Client: My target is a DUF1858 domain-containing protein from Methanosarcinales, possibly a single domain of it: MPNNNKITGDMKIEEIVAMYPRSLSIFVRYDVGVDGCRCAPFSSLKEGAMIKGIDLDAILKDLNDLAARIDAKNLKRNEYEYTR

The starting design is an 87-residue minibinder: HSMAEYIGMIEKFAGMLTAIVLSLLKRGLIDKAERVVNEASDDLKEELLQEAREAGSPAAEREVRKRVDATKAMPSGIVERHRAAHN

In silico complex, binder last:
């Protein structure tokens, strides 16, 4: 059951990092998108996880948990000003 | 993690960061590139320093702090030079 799942396996790793810069450390820890292939961060998350044998659901959970935490913080800051 | 593992993770981080920053700058996304440099570097520093402290390794703390700060310098400079050239 998705719970604020903005990040999907179809997204490119570089797009995820551009959207959530703090996700870069997650990619380093999973060793996804960081190896000697210069195109690695420009592949989809699904492809990068498959190449490394990483459970896509596990990294998606970590990425979406991070995204939810960041979005919640930003929502309070920006939406609060907007709605007032 | 051993000292060598921290250094390896930081080097992988640096390579990935630089590639993404250059891609963003090529697409004219200068402010986003700057945000990526600052936020990703701060996050890595916070995470690795916490791990080094939990391991009780002052030597690892010093090395992580030094290397992560150094990792940020080059992509930050690239962003600043690109901004100056386009402003």

How does it sit?

Consultant: It lays two helices against the target. On the first, binder F13, M16, L17 and I20 cover a largely hydrophobic patch that includes target V17, L24, V28 and P41, while binder K12 pairs with target D31. On the second, binder V36 and A40 rest on target P21, and a run of acidic residues meets target R22, S25 and R29. All structures and outcomes here are computed, and none has been checked by experiment.

Client: The first candidate swaps T to V at position 71. What happens?

Consultant: Predicted binding is stronger, and this becomes the parent, the design that new swaps are made on and compared with. Position 71, in the binder's third helix, has no lasting contact with the target as either residue. A salt bridge appears between binder R27 and target E14, so the effect may be indirect, perhaps through the binder's own packing.

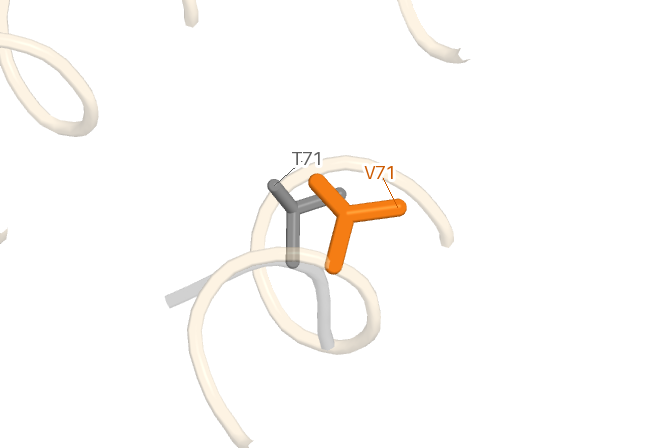
The T to V swap at position 71, with no target residue near enough to draw; close-ups show old side chains in gray, new ones in orange and target residues in blue. Throughout, dashed lines are the polar contacts of just the one model drawn; some don't hold up in repeat predictions, and the text doesn't count them.

Client: What about V to E at position 36?

Consultant: That is predicted to be very harmful, and the parent stays. Binder V36, in the second helix, lies against target P21. With glutamate the complex cannot be placed reliably, so its contacts are unknown. A charge probably suits the nonpolar proline ring poorly.

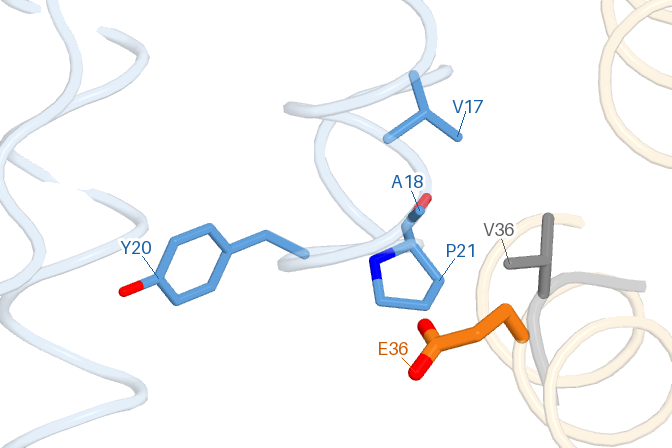
V to E at position 36, laid onto the parent's pose, with target V17, A18, Y20 and P21.

Client: M to I at position 9, with F to I at position 13?

Consultant: Predicted binding is much weaker, so neither is kept. In the first helix, binder M9 reaches target V28 and R29, whereas I9 only grazes V28. Binder F13 spans target L24 and V28, but I13 retains just V28. Binder E47 and E51 also lose their salt bridges to target R29. The branched replacements seem to lack reach, though I can't divide the blame.

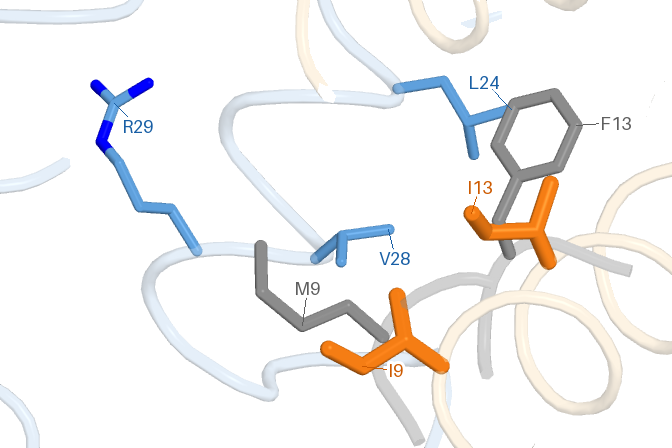
M to I at position 9 and F to I at position 13, with target L24, V28 and R29.

Client: And M to I at position 9, with L to W at position 24?

Consultant: This pair is predicted to be harmful and is dropped. Binder I9 again gives up most of methionine's contact. Binder L24 only brushes target A18, while W24 lies against V17 and A18 and hydrogen-bonds to E14. Elsewhere, binder A19 leaves target F42, binder A40 leaves target L24, and binder E46 loses its salt bridge to target R22. Either swap could be responsible.

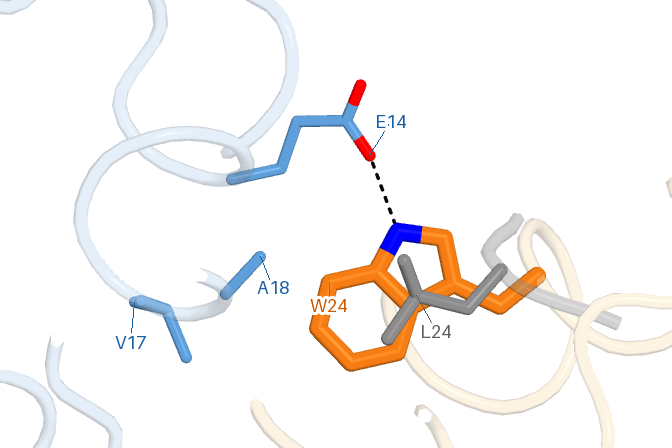
L to W at position 24, with target E14, V17 and A18.

Client: How does D to L at position 43 do?

Consultant: Predicted binding is weaker, and the parent is unchanged. Binder D43, in the second helix, forms a salt bridge with target R22 and a hydrogen bond with S25. Leucine still leans on R22 but can make neither bond, which suggests this spot needs a polar group. Binder A19 also slips off target F42.

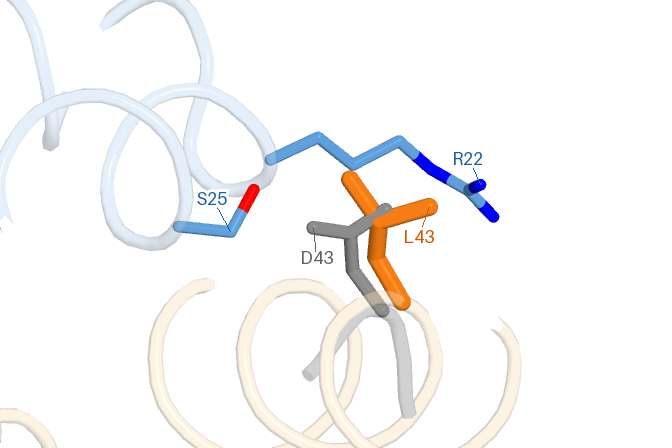
D to L at position 43, with target R22 and S25.

Client: Take L to Q at position 29, with D to N at position 43.

Consultant: Together they are predicted to be helpful, giving a new parent. Binder position 29 is in a loop and makes no persistent target contact before or after. Binder N43 gives up the salt bridge, but hydrogen-bonds to target S25 and to both the side chain and backbone of R22. An amide can donate as well as accept hydrogen bonds, which may suit this site, though the loop swap could also contribute.

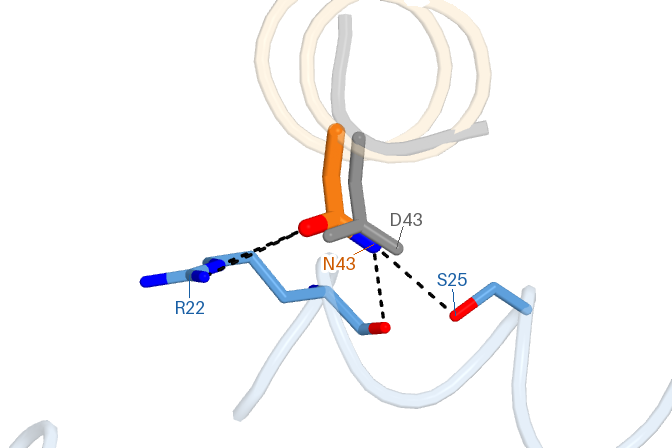
D to N at position 43, with target R22 and S25.

Client: What does S to H at position 23 do?

Consultant: Predicted binding is about the same, so the parent stays. Binder S23, in the first helix, hydrogen-bonds to target E14 and touches F42. Histidine rests against both without that bond. Binder R27 loses its salt bridge to target E14, and binder K32 its hydrogen bond to the backbone of target A18. The ring's packing may offset those losses.

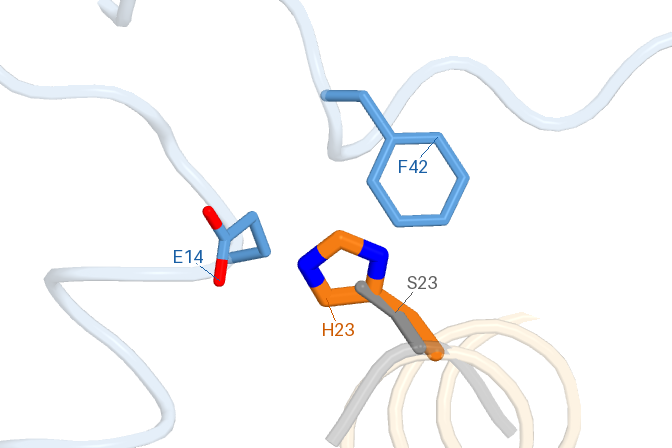
S to H at position 23, with target E14 and F42.

Client: And N to L at position 43?

Consultant: Here predicted binding is far weaker, and N43 is retained. Leucine touches target R22 and S25, but all of asparagine's hydrogen bonds vanish. Binder A40 also comes away from target P21 and L24, and binder M9 from target R29. With leucine falling behind both aspartate and asparagine, hydrogen bonding looks like this position's job.

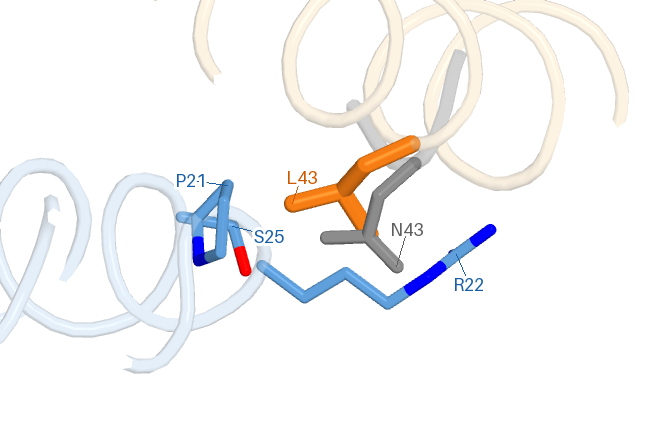
N to L at position 43, with target P21, R22 and S25.

Client: K to M at position 32?

Consultant: The swap is predicted to be harmless, but brings no gain and isn't kept. Binder K32, in the second helix, sits against target A18 and hydrogen-bonds to its backbone. Methionine preserves the packing, and binder R35 takes up a bond to that backbone, which may compensate.

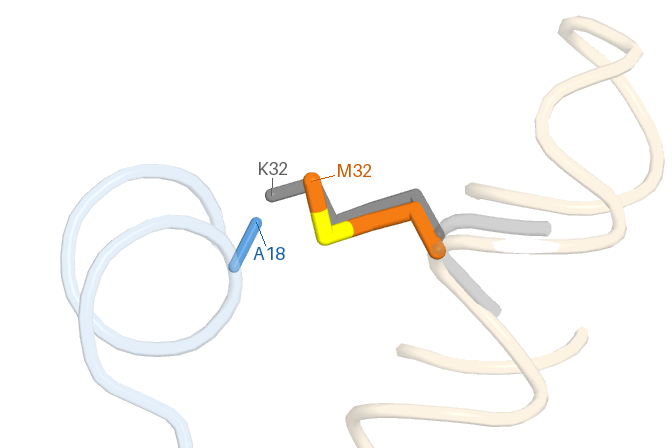
K to M at position 32, with target A18.

Client: What about K to R at position 32, with E to G at position 47?

Consultant: Predicted binding is weaker, so the parent stands. Binder R32 still touches target A18, without the backbone bond. Binder E47 hydrogen-bonds to target S25 and pairs with R29, and glycine does neither. Binder M9 also leaves target R29. Since position 32 tolerates methionine, I suspect the glycine, which also tends to destabilize helices, but neither swap is tested alone.

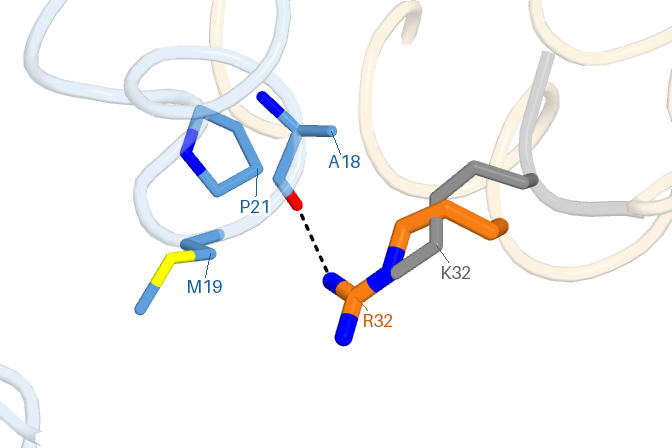
K to R at position 32, with target A18, M19 and P21.

Client: R to M at position 35, with E to D at position 39?

Consultant: The pair leaves predicted binding essentially unchanged and isn't carried forward. Both sit in the binder's second helix. Position 35 only skims target P21 as either residue, and D39 lies against that proline as E39 does. Neither original side chain appears to do anything irreplaceable.

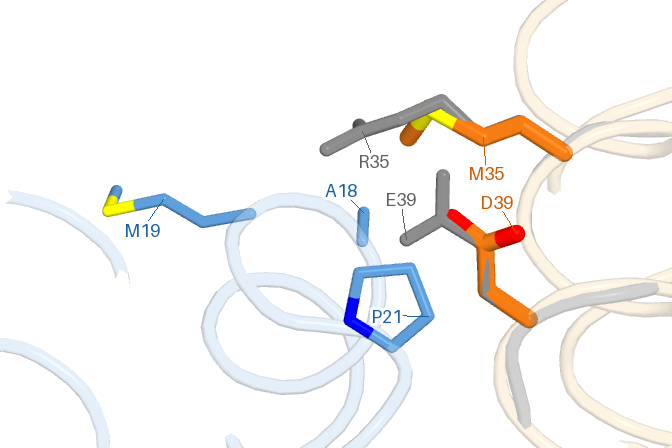
R to M at position 35 and E to D at position 39, with target A18, M19 and P21.

Client: And E to F at position 39?

Consultant: That is predicted to be neutral, and the parent stays. Phenylalanine meets target P21 just as glutamate does, while binder K32 loses its bond to the backbone of target A18. Acidic and aromatic residues both pass here, suggesting a permissive edge of the interface.

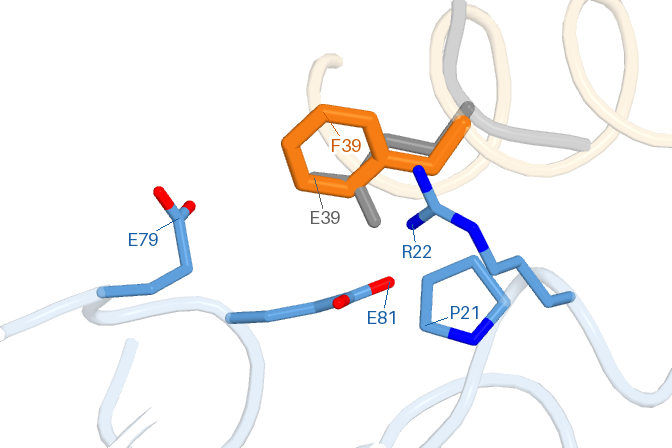
E to F at position 39, with target P21, R22, E79 and E81.

Client: How about G to R at position 15, with S to H at position 23?

Consultant: Predicted binding is stronger, and this candidate becomes the parent. Binder G15, in the first helix, has no regular target contact, while R15 reaches target D35 in a loop and forms a salt bridge. Binder H23 stays against target F42 but lacks serine's bond to E14, and binder R27 loses its pairing with that glutamate. Histidine alone makes little difference on the same parent, so arginine probably supplies the gain.

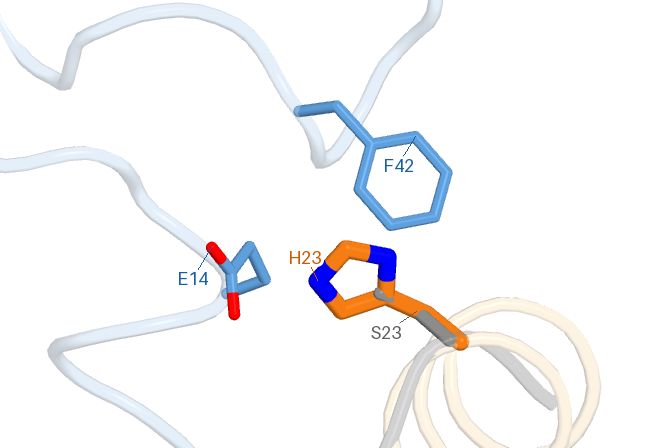
S to H at position 23, with target E14 and F42.

Client: K to Y at position 12, with I to F at position 20?

Consultant: They are predicted to be very harmful, and both are discarded. Binder Y12 keeps contact with target V34 and adds V28, but trades lysine's salt bridge to D31 for a hydrogen bond. Binder I20 fits against target E14, V17 and P41, and F20 extends to I13 and L24 too. Binder H23 gains a bond to target E14, yet binder M16 and A19 lose target P41 and F42, respectively. The ring may wedge that loop away, or the lost charge may matter.

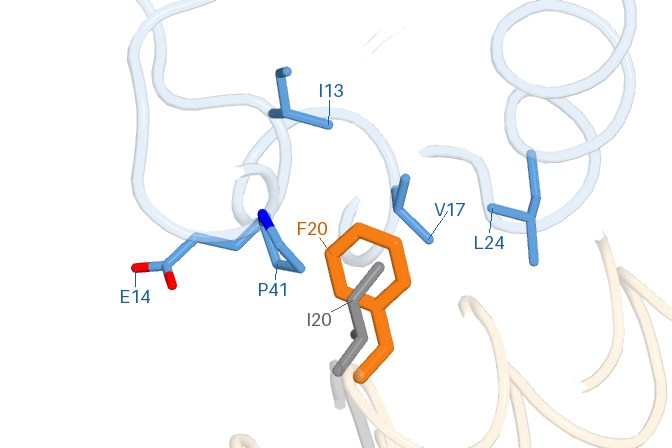
I to F at position 20, with target I13, E14, V17, L24 and P41.

Client: What happens with A to D at position 40?

Consultant: Predicted binding is much weaker, so alanine stays. Binder A40 nestles against target P21 and L24. Aspartate keeps those contacts and adds hydrogen bonds to the backbone of target R22, S23 and L24, while binder H23 bonds to target E14. However, binder V36 leaves target P21 and binder A19 leaves target F42. Fitting a larger, charged group into this tight spot probably costs more than the bonds repay.

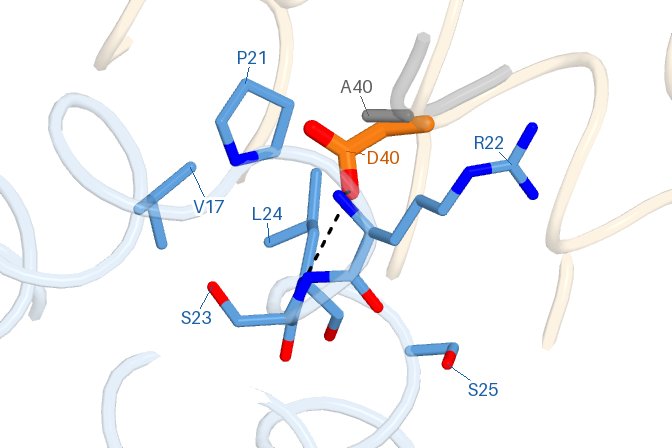
A to D at position 40, with target V17, P21, R22, S23, L24 and S25.

Client: L to M at position 48?

Consultant: It is predicted to be harmful and isn't kept. Either residue, in the binder's second helix, makes only glancing contact with target R29. Binder F13 gains contact with target S25, and binder R35 with target A18 and P21, while binder A19 loses target F42. These contacts don't clearly explain the decline.

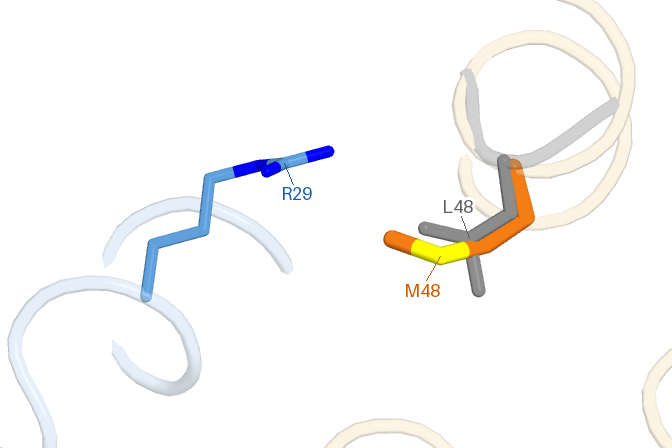
L to M at position 48, with target R29.

Client: F to L at position 13, with A to L at position 40?

Consultant: Predicted binding is far weaker, and the parent holds. Binder F13 covers target L24 and V28, and binder A40 touches target P21 and L24, but the candidate yields no trustworthy arrangement to compare. Shrinking the first may leave a gap and enlarging the second may cause crowding. Their effects can't be separated.

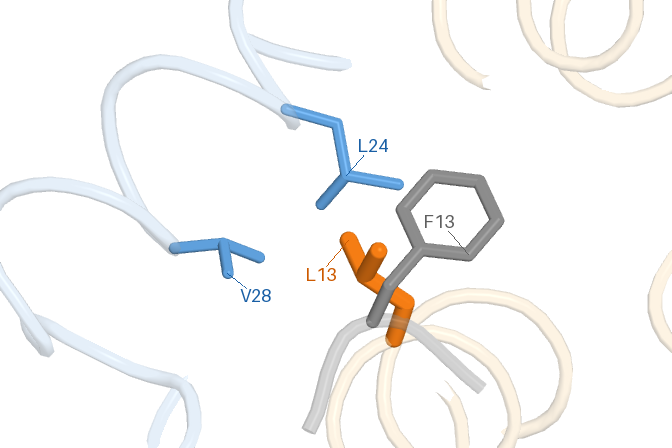
F to L at position 13, with target L24 and V28.

Client: And N to A at position 43, with L to W at position 48?

Consultant: The combination is predicted to be harmful, so it is set aside. Binder A43 touches target R22 but loses asparagine's hydrogen bonds. Binder W48 spreads over target S25, V28 and R29, well beyond leucine's reach, and binder F13 gains target S25. Meanwhile, binder E47 loses its salt bridge to target R29, and binder A19 leaves target F42. The result fits a need for polarity at 43, though tryptophan may share the blame.

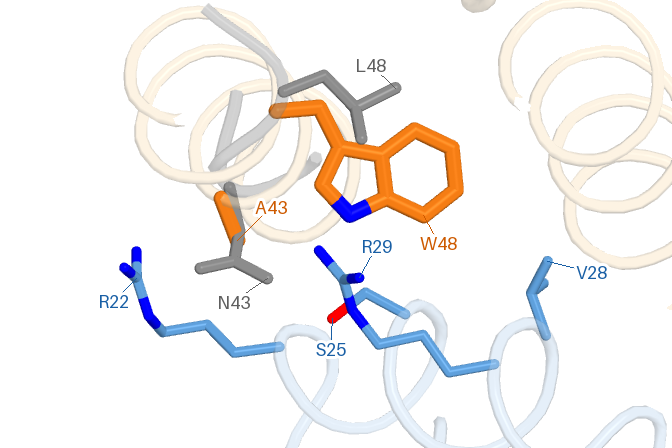
N to A at position 43 and L to W at position 48, with target R22, S25, V28 and R29.

Client: Which design is best overall?

Consultant: The current parent, with a confidently modelled interface and much stronger predicted binding than the start. It carries G to R at position 15, S to H at position 23, L to Q at position 29, D to N at position 43 and T to V at position 71.

Its sequence is: HSMAEYIGMIEKFARMLTAIVLHLLKRGQIDKAERVVNEASDNLKEELLQEAREAGSPAAEREVRKRVDAVKAMPSGIVERHRAAHN

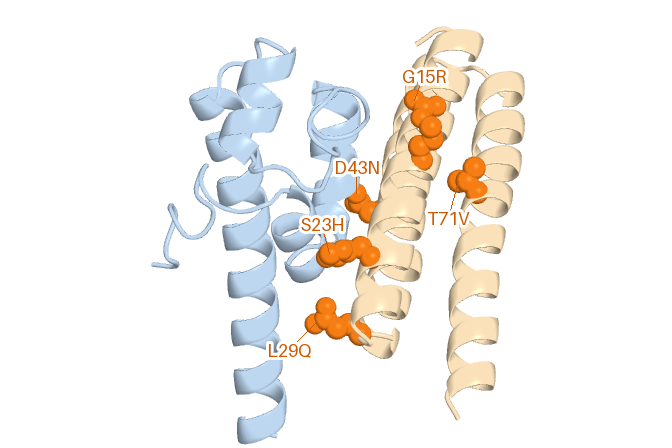
The whole final complex, with the target in pale blue, the binder in pale orange and the side chains that differ from the start as orange spheres.

Client: So what does this target want from a binder?

Consultant: The predictions favor a closely fitted hydrophobic center. Binder F13, M16, L17 and I20 cover the patch around target V17, L24, V28 and P41, with binder M9 reaching target R29. Nonpolar V36 and small A40 sit over target P21. Binder A19 and H23 meet target F42, and the A19 contact disappears in several candidates with weaker predicted binding.

Around that center, they favor matched polar groups: positive residues at binder 12 and 15 for target D31 and D35, a hydrogen-bonding residue such as asparagine at 43 for target R22 and S25, and acids at 47 and 51 for target R29. Binder positions 23, 32, 35 and 39 tolerate some variety, while valine at 71 is favored despite lying away from the target.

The predictions argue against a negative charge at binder 36 or 40, leucine at 43 and methionine at 48. On the less certain evidence of paired swaps, they also discourage trimming F13 or adding bulk at 20 or 40. A larger side chain can touch more of this target and still belong to a design with weaker predicted binding.